Researcher: The target is a bacterial DUF2911 domain-containing protein: MKYKILIILLVVAVSGCKNEEKNNPKIETEHNHTRSEPKSENKKTLSPHTSAMAMIGDAHIHIDYSSPGVRNRIIFGGLLAYDQVWQAGAHMATWLETNKDLEIDGKELKAGKYGFFVIPNQEEWTVIFNRNWNQHGKDDYTENDDVLRFKVTPQISEDIKEHLEYKVNKTTETSGTISMSWEKVTIEFPFEIK

The starting nanobody, numbered sequentially along its chain, is: QLQLVESGGGLVQAGGSLRLSCTASGFTDLMGWFRQGPGKEREFVASIFWSDGSTNYADSVKGRFTISRDNAKNTLYLQMNSLKSEDTAVYYCAALEGFGGNPAFTANDYDYWGKGTRVTVSS

Predicted complex (target, then binder):
Amino acid sequence: MKYKILIILLVVAVSGCKNEEKNNPKIETEHNHTRSEPKSENKKTLSPHTSAMAMIGDAHIHIDYSSPGVRNRIIFGGLLAYDQVWQAGAHMATWLETNKDLEIDGKELKAGKYGFFVIPNQEEWTVIFNRNWNQHGKDDYTENDDVLRFKVTPQISEDIKEHLEYKVNKTTETSGTISMSWEKVTIEFPFEIK
Amino acid sequence: QLQLVESGGGLVQAGGSLRLSCTASGFTDLMGWFRQGPGKEREFVASIFWSDGSTNYADSVKGRFTISRDNAKNTLYLQMNSLKSEDTAVYYCAALEGFGGNPAFTANDYDYWGKGTRVTVSS
Repeated sequence: MKYKILIILLVVAVSGCKNEEKNNPKIETEHNHTRSEPKSENKKTLSPHTSAMAMIGDAHIHIDYSSPGVRNRIIFGGLLAYDQVWQAGAHMATWLETNKDLEIDGKELKAGKYGFFVIPNQEEWTVIFNRNWNQHGKDDYTENDDVLRFKVTPQISEDIKEHLEYKVNKTTETSGTISMSWEKVTIEFPFEIK
Repeated sequence: QLQLVESGGGLVQAGGSLRLSCTASGFTDLMGWFRQGPGKEREFVASIFWSDGSTNYADSVKGRFTISRDNAKNTLYLQMNSLKSEDTAVYYCAALEGFGGNPAFTANDYDYWGKGTRVTVSS
């Protein structure tokens, strides 16, 4: 069925109007954190949104997360239960994106964007890459969406890392490490670019 | 900065009911109510997670108080029934910018606080 062409000179004046938000296919915007700053609702968050990234050869590794602080509280084993899945950050699930296939713990992670989850434990943490990266916290987490799981031994320090921090470090032209540090815990694992 | 504004306090006879409200200026992961009676420290009353609506109550209020939320209005409620003189306190709304973890039961765990609303239960 064809539509009738109606020549509408909407440009006119006020026609710089808004588009109708119909049930279009969703419109995606890169870094769509674009929001007009409401005057009275301009708020500061204690868990700022940030990222960690690196280029290793032709691979671009990007980790997007919100970085909570300890603020003299007990985190692991306190506010965060052991043996329960955690989105490895505050607010929205942490996600990792890579434009190249990676090898991690002898397993392949195809190029793509993945939710990054962990299961804290006193002896060994589980690291999880999940296909459902776009969720608040772990609200829609299901193990059925996991694409890769492996264990890492946490490094325990005497000093407290006040805010959660991810790092992506180059090791060679084709390999690197990913680490997450918070409170007294650091987990770290290597990866190779395929 | 997240702002929390309580309302609904007042004078009520023992056995009566009150509903407190707390309007928030933004989103948070865990919200709750604390109270401070005369000469006492601020104590936990109830909490509710934003994501799944799960709740926790202090033993002293279980079965009498109900915490709930209205996400469309960014409003937290505390329905208080069968009030006792021991419930007399200033009630505070609190919010924790959390991580989807365990509930938090001590005042030090929470990040944002309202100014409080007074509830007086008379005999």

Modeller: Every structure and binding outcome here is predicted from a modelled interface rather than measured.

Researcher: Binder Gly98 only grazes target Ala90 and His91. Is Gly98 to Asp likely to reinforce the interaction?

Modeller: Yes, it is predicted to, and this becomes the running best. In a shifted pose, Asp98 rests against target His91, shares a backbone hydrogen bond with it and hydrogen-bonds to target His136. A carboxylate probably suits these histidines, which can donate hydrogen bonds.

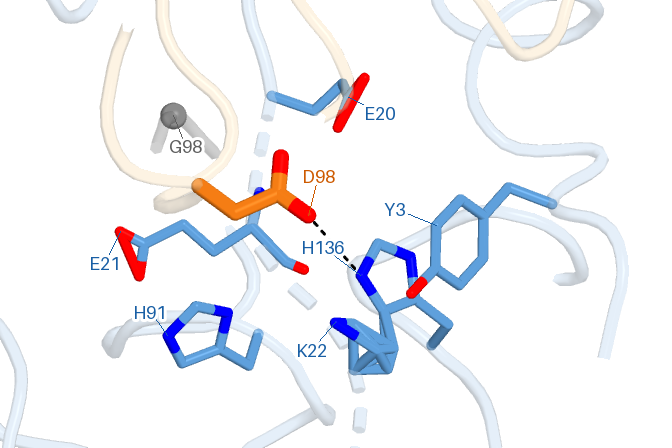
Gly98 to Asp, with the old residue gray, the new one orange and target residues, including His91 and His136, blue. In every panel, a dashed line is a polar contact in that particular model; the discussion ignores those that don't recur across predictions.

Researcher: Binder Asp29 brushes target Ile5, and binder Pro103 has no steady contact. How do Asp29 to Tyr and Pro103 to Val affect affinity?

Modeller: Predicted affinity increases, and both edits carry forward. Tyr29 has no lasting contact, and Val103 just reaches target Leu79. The pose shifts, and binder Asn102 trades a hydrogen bond to the target backbone at Gly78 for one at Ala81. The loop may settle better, but neither edit can be credited alone.

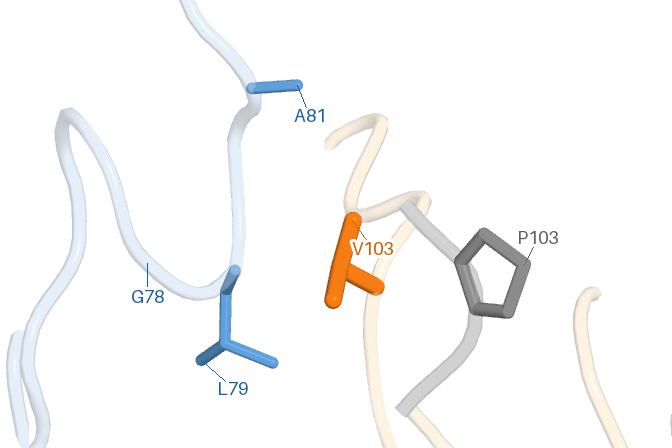
Pro103 to Val, with target Gly78, Leu79 and Ala81.

Researcher: Binder Asp98 holds both target histidines, and binder Asn108 hydrogen-bonds to the backbone of target Asn72. Do Asp98 to Ser and Asn108 to Lys favour binding or disfavour it?

Modeller: They strongly disfavour it in the prediction. Ser98 keeps only the backbone bond to target His91, and Lys108 merely skims target Asn72 and Arg73. Lost hydrogen bonds at either position could be responsible.

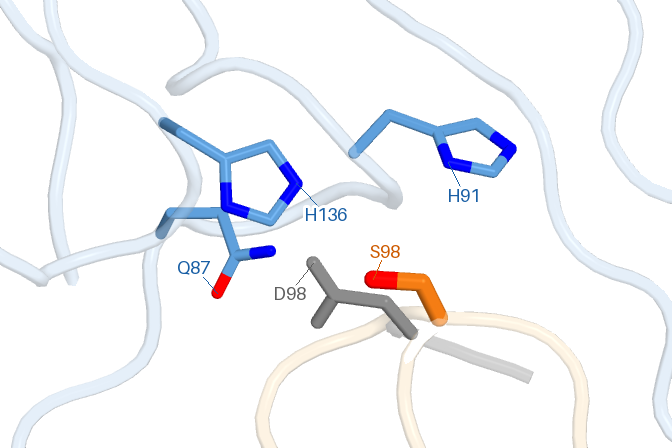
Asp98 to Ser, with target Gln87, His91 and His136.

Researcher: Binder Ala104 lightly touches target Leu79. Is Ala104 to Phe an upgrade over the running best?

Modeller: No, it's a large predicted downgrade, with no reliable pose to read contacts from. There may be too little room for a ring here.

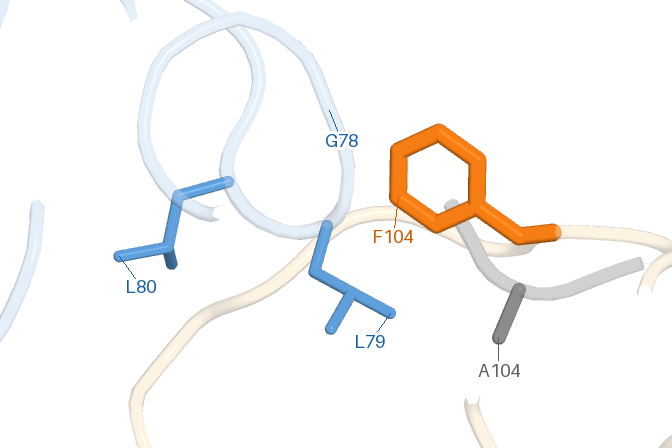
Ala104 to Phe, with target Gly78, Leu79 and Leu80.

Researcher: Binder Asp109 lies against target Leu79, and its backbone hydrogen-bonds to target Arg73. Binder Asp111 contacts target Leu46 and forms salt bridges with target Arg71 and Arg73. Do Asp109 to Pro and Asp111 to Glu raise, lower or preserve binding?

Modeller: They lower predicted binding sharply, leaving the pose uncertain. Proline could distort the backbone, or the longer glutamate could misplace its charge.

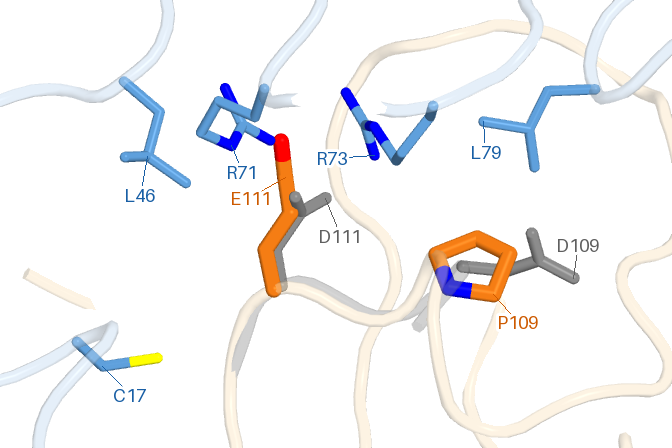
Asp109 to Pro and Asp111 to Glu, with target Leu46, Arg71, Arg73 and Leu79.

Researcher: Are binder Asp98 to Gly and Asn108 to Ala likely to reinforce the interaction? The present residues bond to the target's histidines and Asn72, respectively.

Modeller: No, it is predicted to be badly undermined, and no dependable pose emerges. Both edits remove hydrogen-bonding side chains. Undoing the earlier gain at position 98 probably contributes, while the share of Ala108 is unknown.

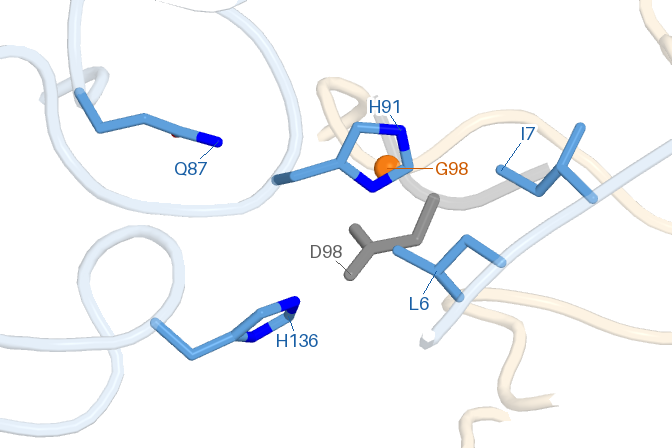
Asp98 to Gly, with target Gln87, His91 and His136.

Researcher: Binder Asp98 sits against the target histidines, while binder Val103 grazes target Leu79. What do Asp98 to Lys and Val103 to Ala do to affinity?

Modeller: Computed affinity decreases greatly, and the binder cannot be placed with confidence. A long, positive lysine probably cannot replace a short hydrogen-bond acceptor, although trimming the valine may also matter.

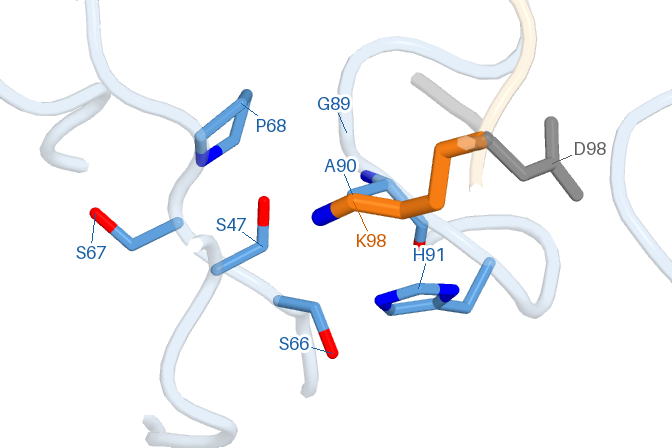
Asp98 to Lys, with target Ser47, Pro68, Ala90 and His91.

Researcher: Binder Asp111 pairs with target Arg71 and Arg73 and touches target Leu46. Does Asp111 to Leu favour binding or disfavour it?

Modeller: It favours predicted binding and joins the running best. Leu111 lies against both arginines in a shifted pose. Binder Glu97 leaves target Leu46 and Ser47 and forms a salt bridge with target Arg73. Arginine has a hydrocarbon stem as well as a charged tip, so leucine may supply nonpolar packing while Glu97 takes over the charge pairing.

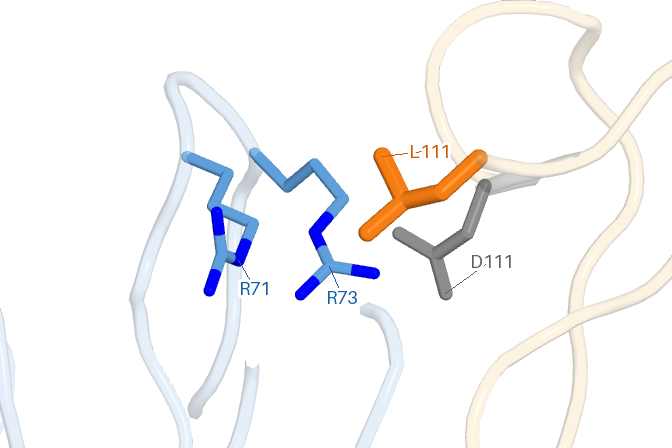
Asp111 to Leu, with target Arg71 and Arg73.

Researcher: Binder Phe99 nestles among target Pro68, Leu79, Leu80, Ala90 and Trp182, its backbone hydrogen-bonded to target Trp86. Binder Gly100 skims target Leu80, Trp86 and Gln87. Are Phe99 to Leu and Gly100 to Ala an upgrade?

Modeller: No, they're a steep predicted downgrade, without a trustworthy pose. Leucine may underfill this hydrophobic pocket, or alanine may restrict a turn that needs glycine.

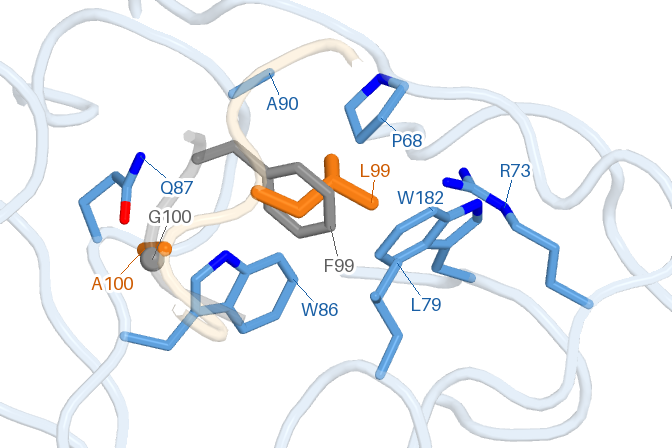
Phe99 to Leu and Gly100 to Ala, with target Pro68, Leu79, Trp86 and Trp182.

Researcher: Binder Leu111 rests on the two target arginines, and binder Tyr112 on target Leu46. Do Leu111 to Gln and Tyr112 to Asp raise, lower or preserve binding?

Modeller: They lower modelled binding substantially. Gln111 sits on target Leu46 instead of the arginines, Asp112 hardly reaches that leucine, and binder Leu96 loses target Leu79. Making both side chains more polar probably costs useful packing.

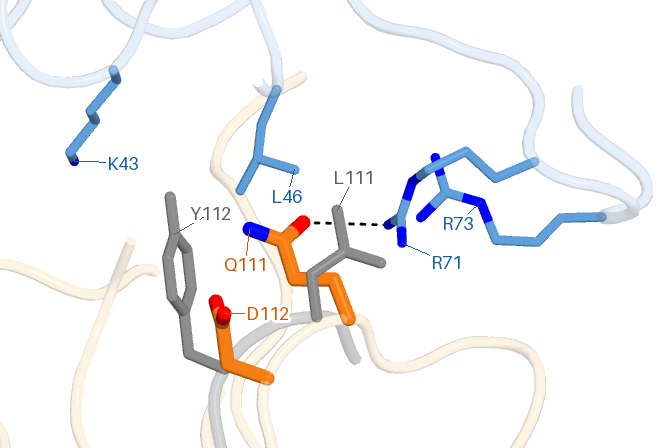
Leu111 to Gln and Tyr112 to Asp, with target Leu46, Arg71 and Arg73.

Researcher: Binder Glu97 pairs with target Arg73, and binder Asp98 bonds to both target histidines. Are Glu97 to Gln and Asp98 to Pro likely to reinforce the interaction?

Modeller: No, it is expected to be severely undermined, and the pose is unresolved. Two negative charges disappear, and proline has no backbone NH to donate, so several polar links may fail together.

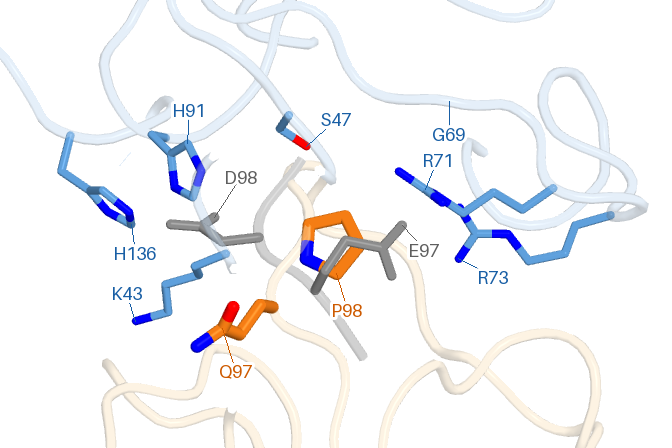
Glu97 to Gln and Asp98 to Pro, with target Arg73, His91 and His136.

Researcher: With binder Leu111 on the target arginines and binder Tyr112 on target Leu46, how do Leu111 to Gln and Tyr112 to Phe affect affinity?

Modeller: Predicted affinity decreases markedly. Phe112 keeps target Leu46, while Gln111 contacts target Leu46 and Arg71 but not Arg73. Binder Leu96 again loses target Leu79. That casts suspicion on glutamine, though both designs containing it also remove the tyrosine hydroxyl.

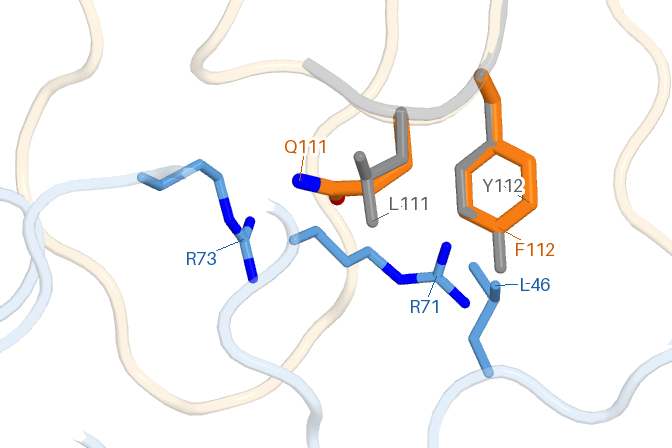
Leu111 to Gln and Tyr112 to Phe, with target Leu46, Arg71 and Arg73.

Researcher: Binder Leu96 leans on target Leu79, and binder Gly101 brushes target Leu79 and Leu80. Do Leu96 to Glu and Gly101 to Arg favour binding or disfavour it?

Modeller: They heavily disfavour predicted binding, and no convincing pose remains. Both put charge beside the target's leucines, where shedding water would probably be costly.

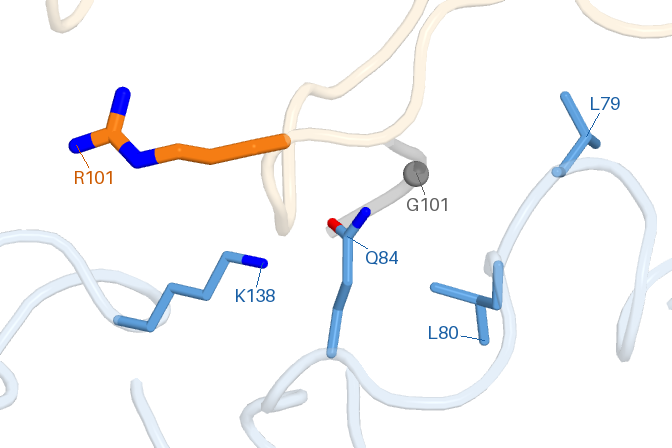
Gly101 to Arg, with target Leu79, Leu80, Gln84 and Lys138.

Researcher: Binder Phe99 occupies the hydrophobic pocket, and binder Gly101 grazes the target leucines there. Are Phe99 to Tyr and Gly101 to Ala an upgrade?

Modeller: No, they're a major downgrade in the prediction. Tyr99 keeps target Pro68, Ala90 and the Trp86 bond and adds Arg73, but loses Leu79, Leu80 and Trp182. Ala101 now meets target Leu79, binder Leu96 leaves it, and binder Glu97 loses its salt bridge. The hydroxyl may suit the pocket poorly, or the added methyl may displace the loop.

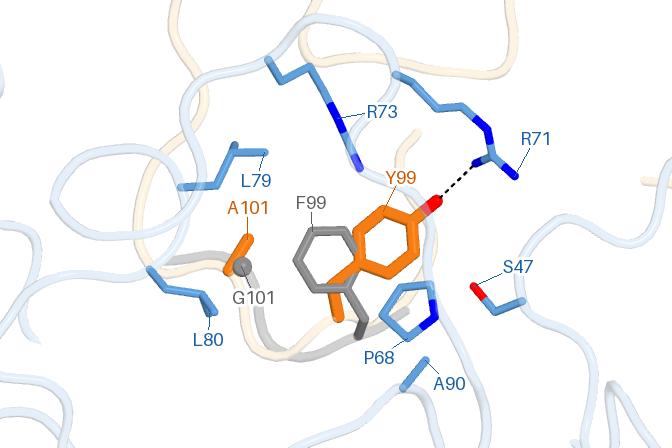
Phe99 to Tyr and Gly101 to Ala, with target Pro68, Arg73, Leu79 and Ala90.

Researcher: Binder Val103 has glancing contact with target Gly78 and Leu79. Does Val103 to Tyr raise, lower or preserve binding?

Modeller: It lowers computed binding considerably. Tyr103 settles on target Ala81, but binder Asn102 loses its hydrogen bonds to target Ala81 and Gln84, and binder Leu96 loses target Leu79. The ring seems to gain its contact at its neighbours' expense.

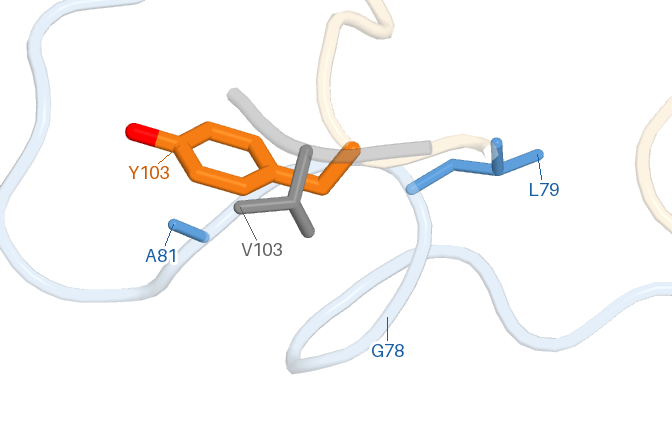
Val103 to Tyr, with target Gly78, Leu79 and Ala81.

Researcher: Binder Asn102 hydrogen-bonds to target Gln84 and the target backbone at Leu79 and Ala81. Is Asn102 to Phe likely to reinforce the interaction?

Modeller: No, it is predicted to be greatly undermined, with no credible pose. Phenylalanine is bulkier and lacks the amide, so it probably breaks up this hydrogen-bond network.

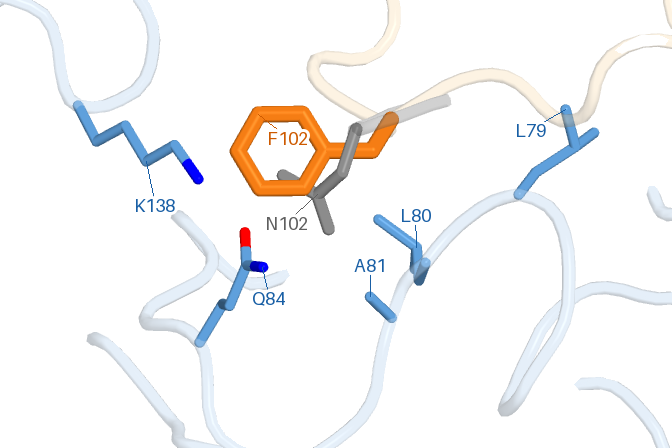
Asn102 to Phe, with target Leu79, Ala81 and Gln84.

Researcher: Which design is best overall?

Modeller: The one carrying Asp29 to Tyr, Gly98 to Asp, Pro103 to Val and Asp111 to Leu. Its predicted binding is far better than the starting design's, with moderate confidence in the interface.

Its sequence is: QLQLVESGGGLVQAGGSLRLSCTASGFTYLMGWFRQGPGKEREFVASIFWSDGSTNYADSVKGRFTISRDNAKNTLYLQMNSLKSEDTAVYYCAALEDFGGNVAFTANDYLYWGKGTRVTVSS

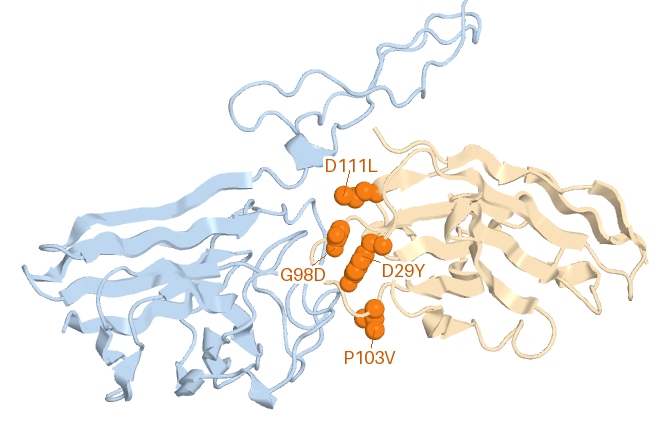
The whole final complex, with the target pale blue, the binder pale orange and the side chains that differ from the start as orange spheres.

Researcher: What does this target want from a binder?

Modeller: The predictions favour Phe99 in the target's hydrophobic pocket, flanked by short polar side chains: Asp98 at target His91 and His136, and Asn102 at target Leu79, Ala81 and Gln84. At target Arg71 and Arg73, they prefer a nonpolar Leu111, with binder Glu97 supplying the salt bridge. Supporting contacts run from binder Leu96 and Asp109 to target Leu79, from binder Asn108 to target Asn72, and from binder Tyr112 to target Leu46.

They disfavour the aromatic rings tried at binder positions 102, 103 and 104. They also suggest keeping binder Gly100 and Gly101 and avoiding new charges beside target Leu79 and Leu80, though that advice, like the case for Glu97, Phe99 and the supporting residues, rests on contacts and paired edits.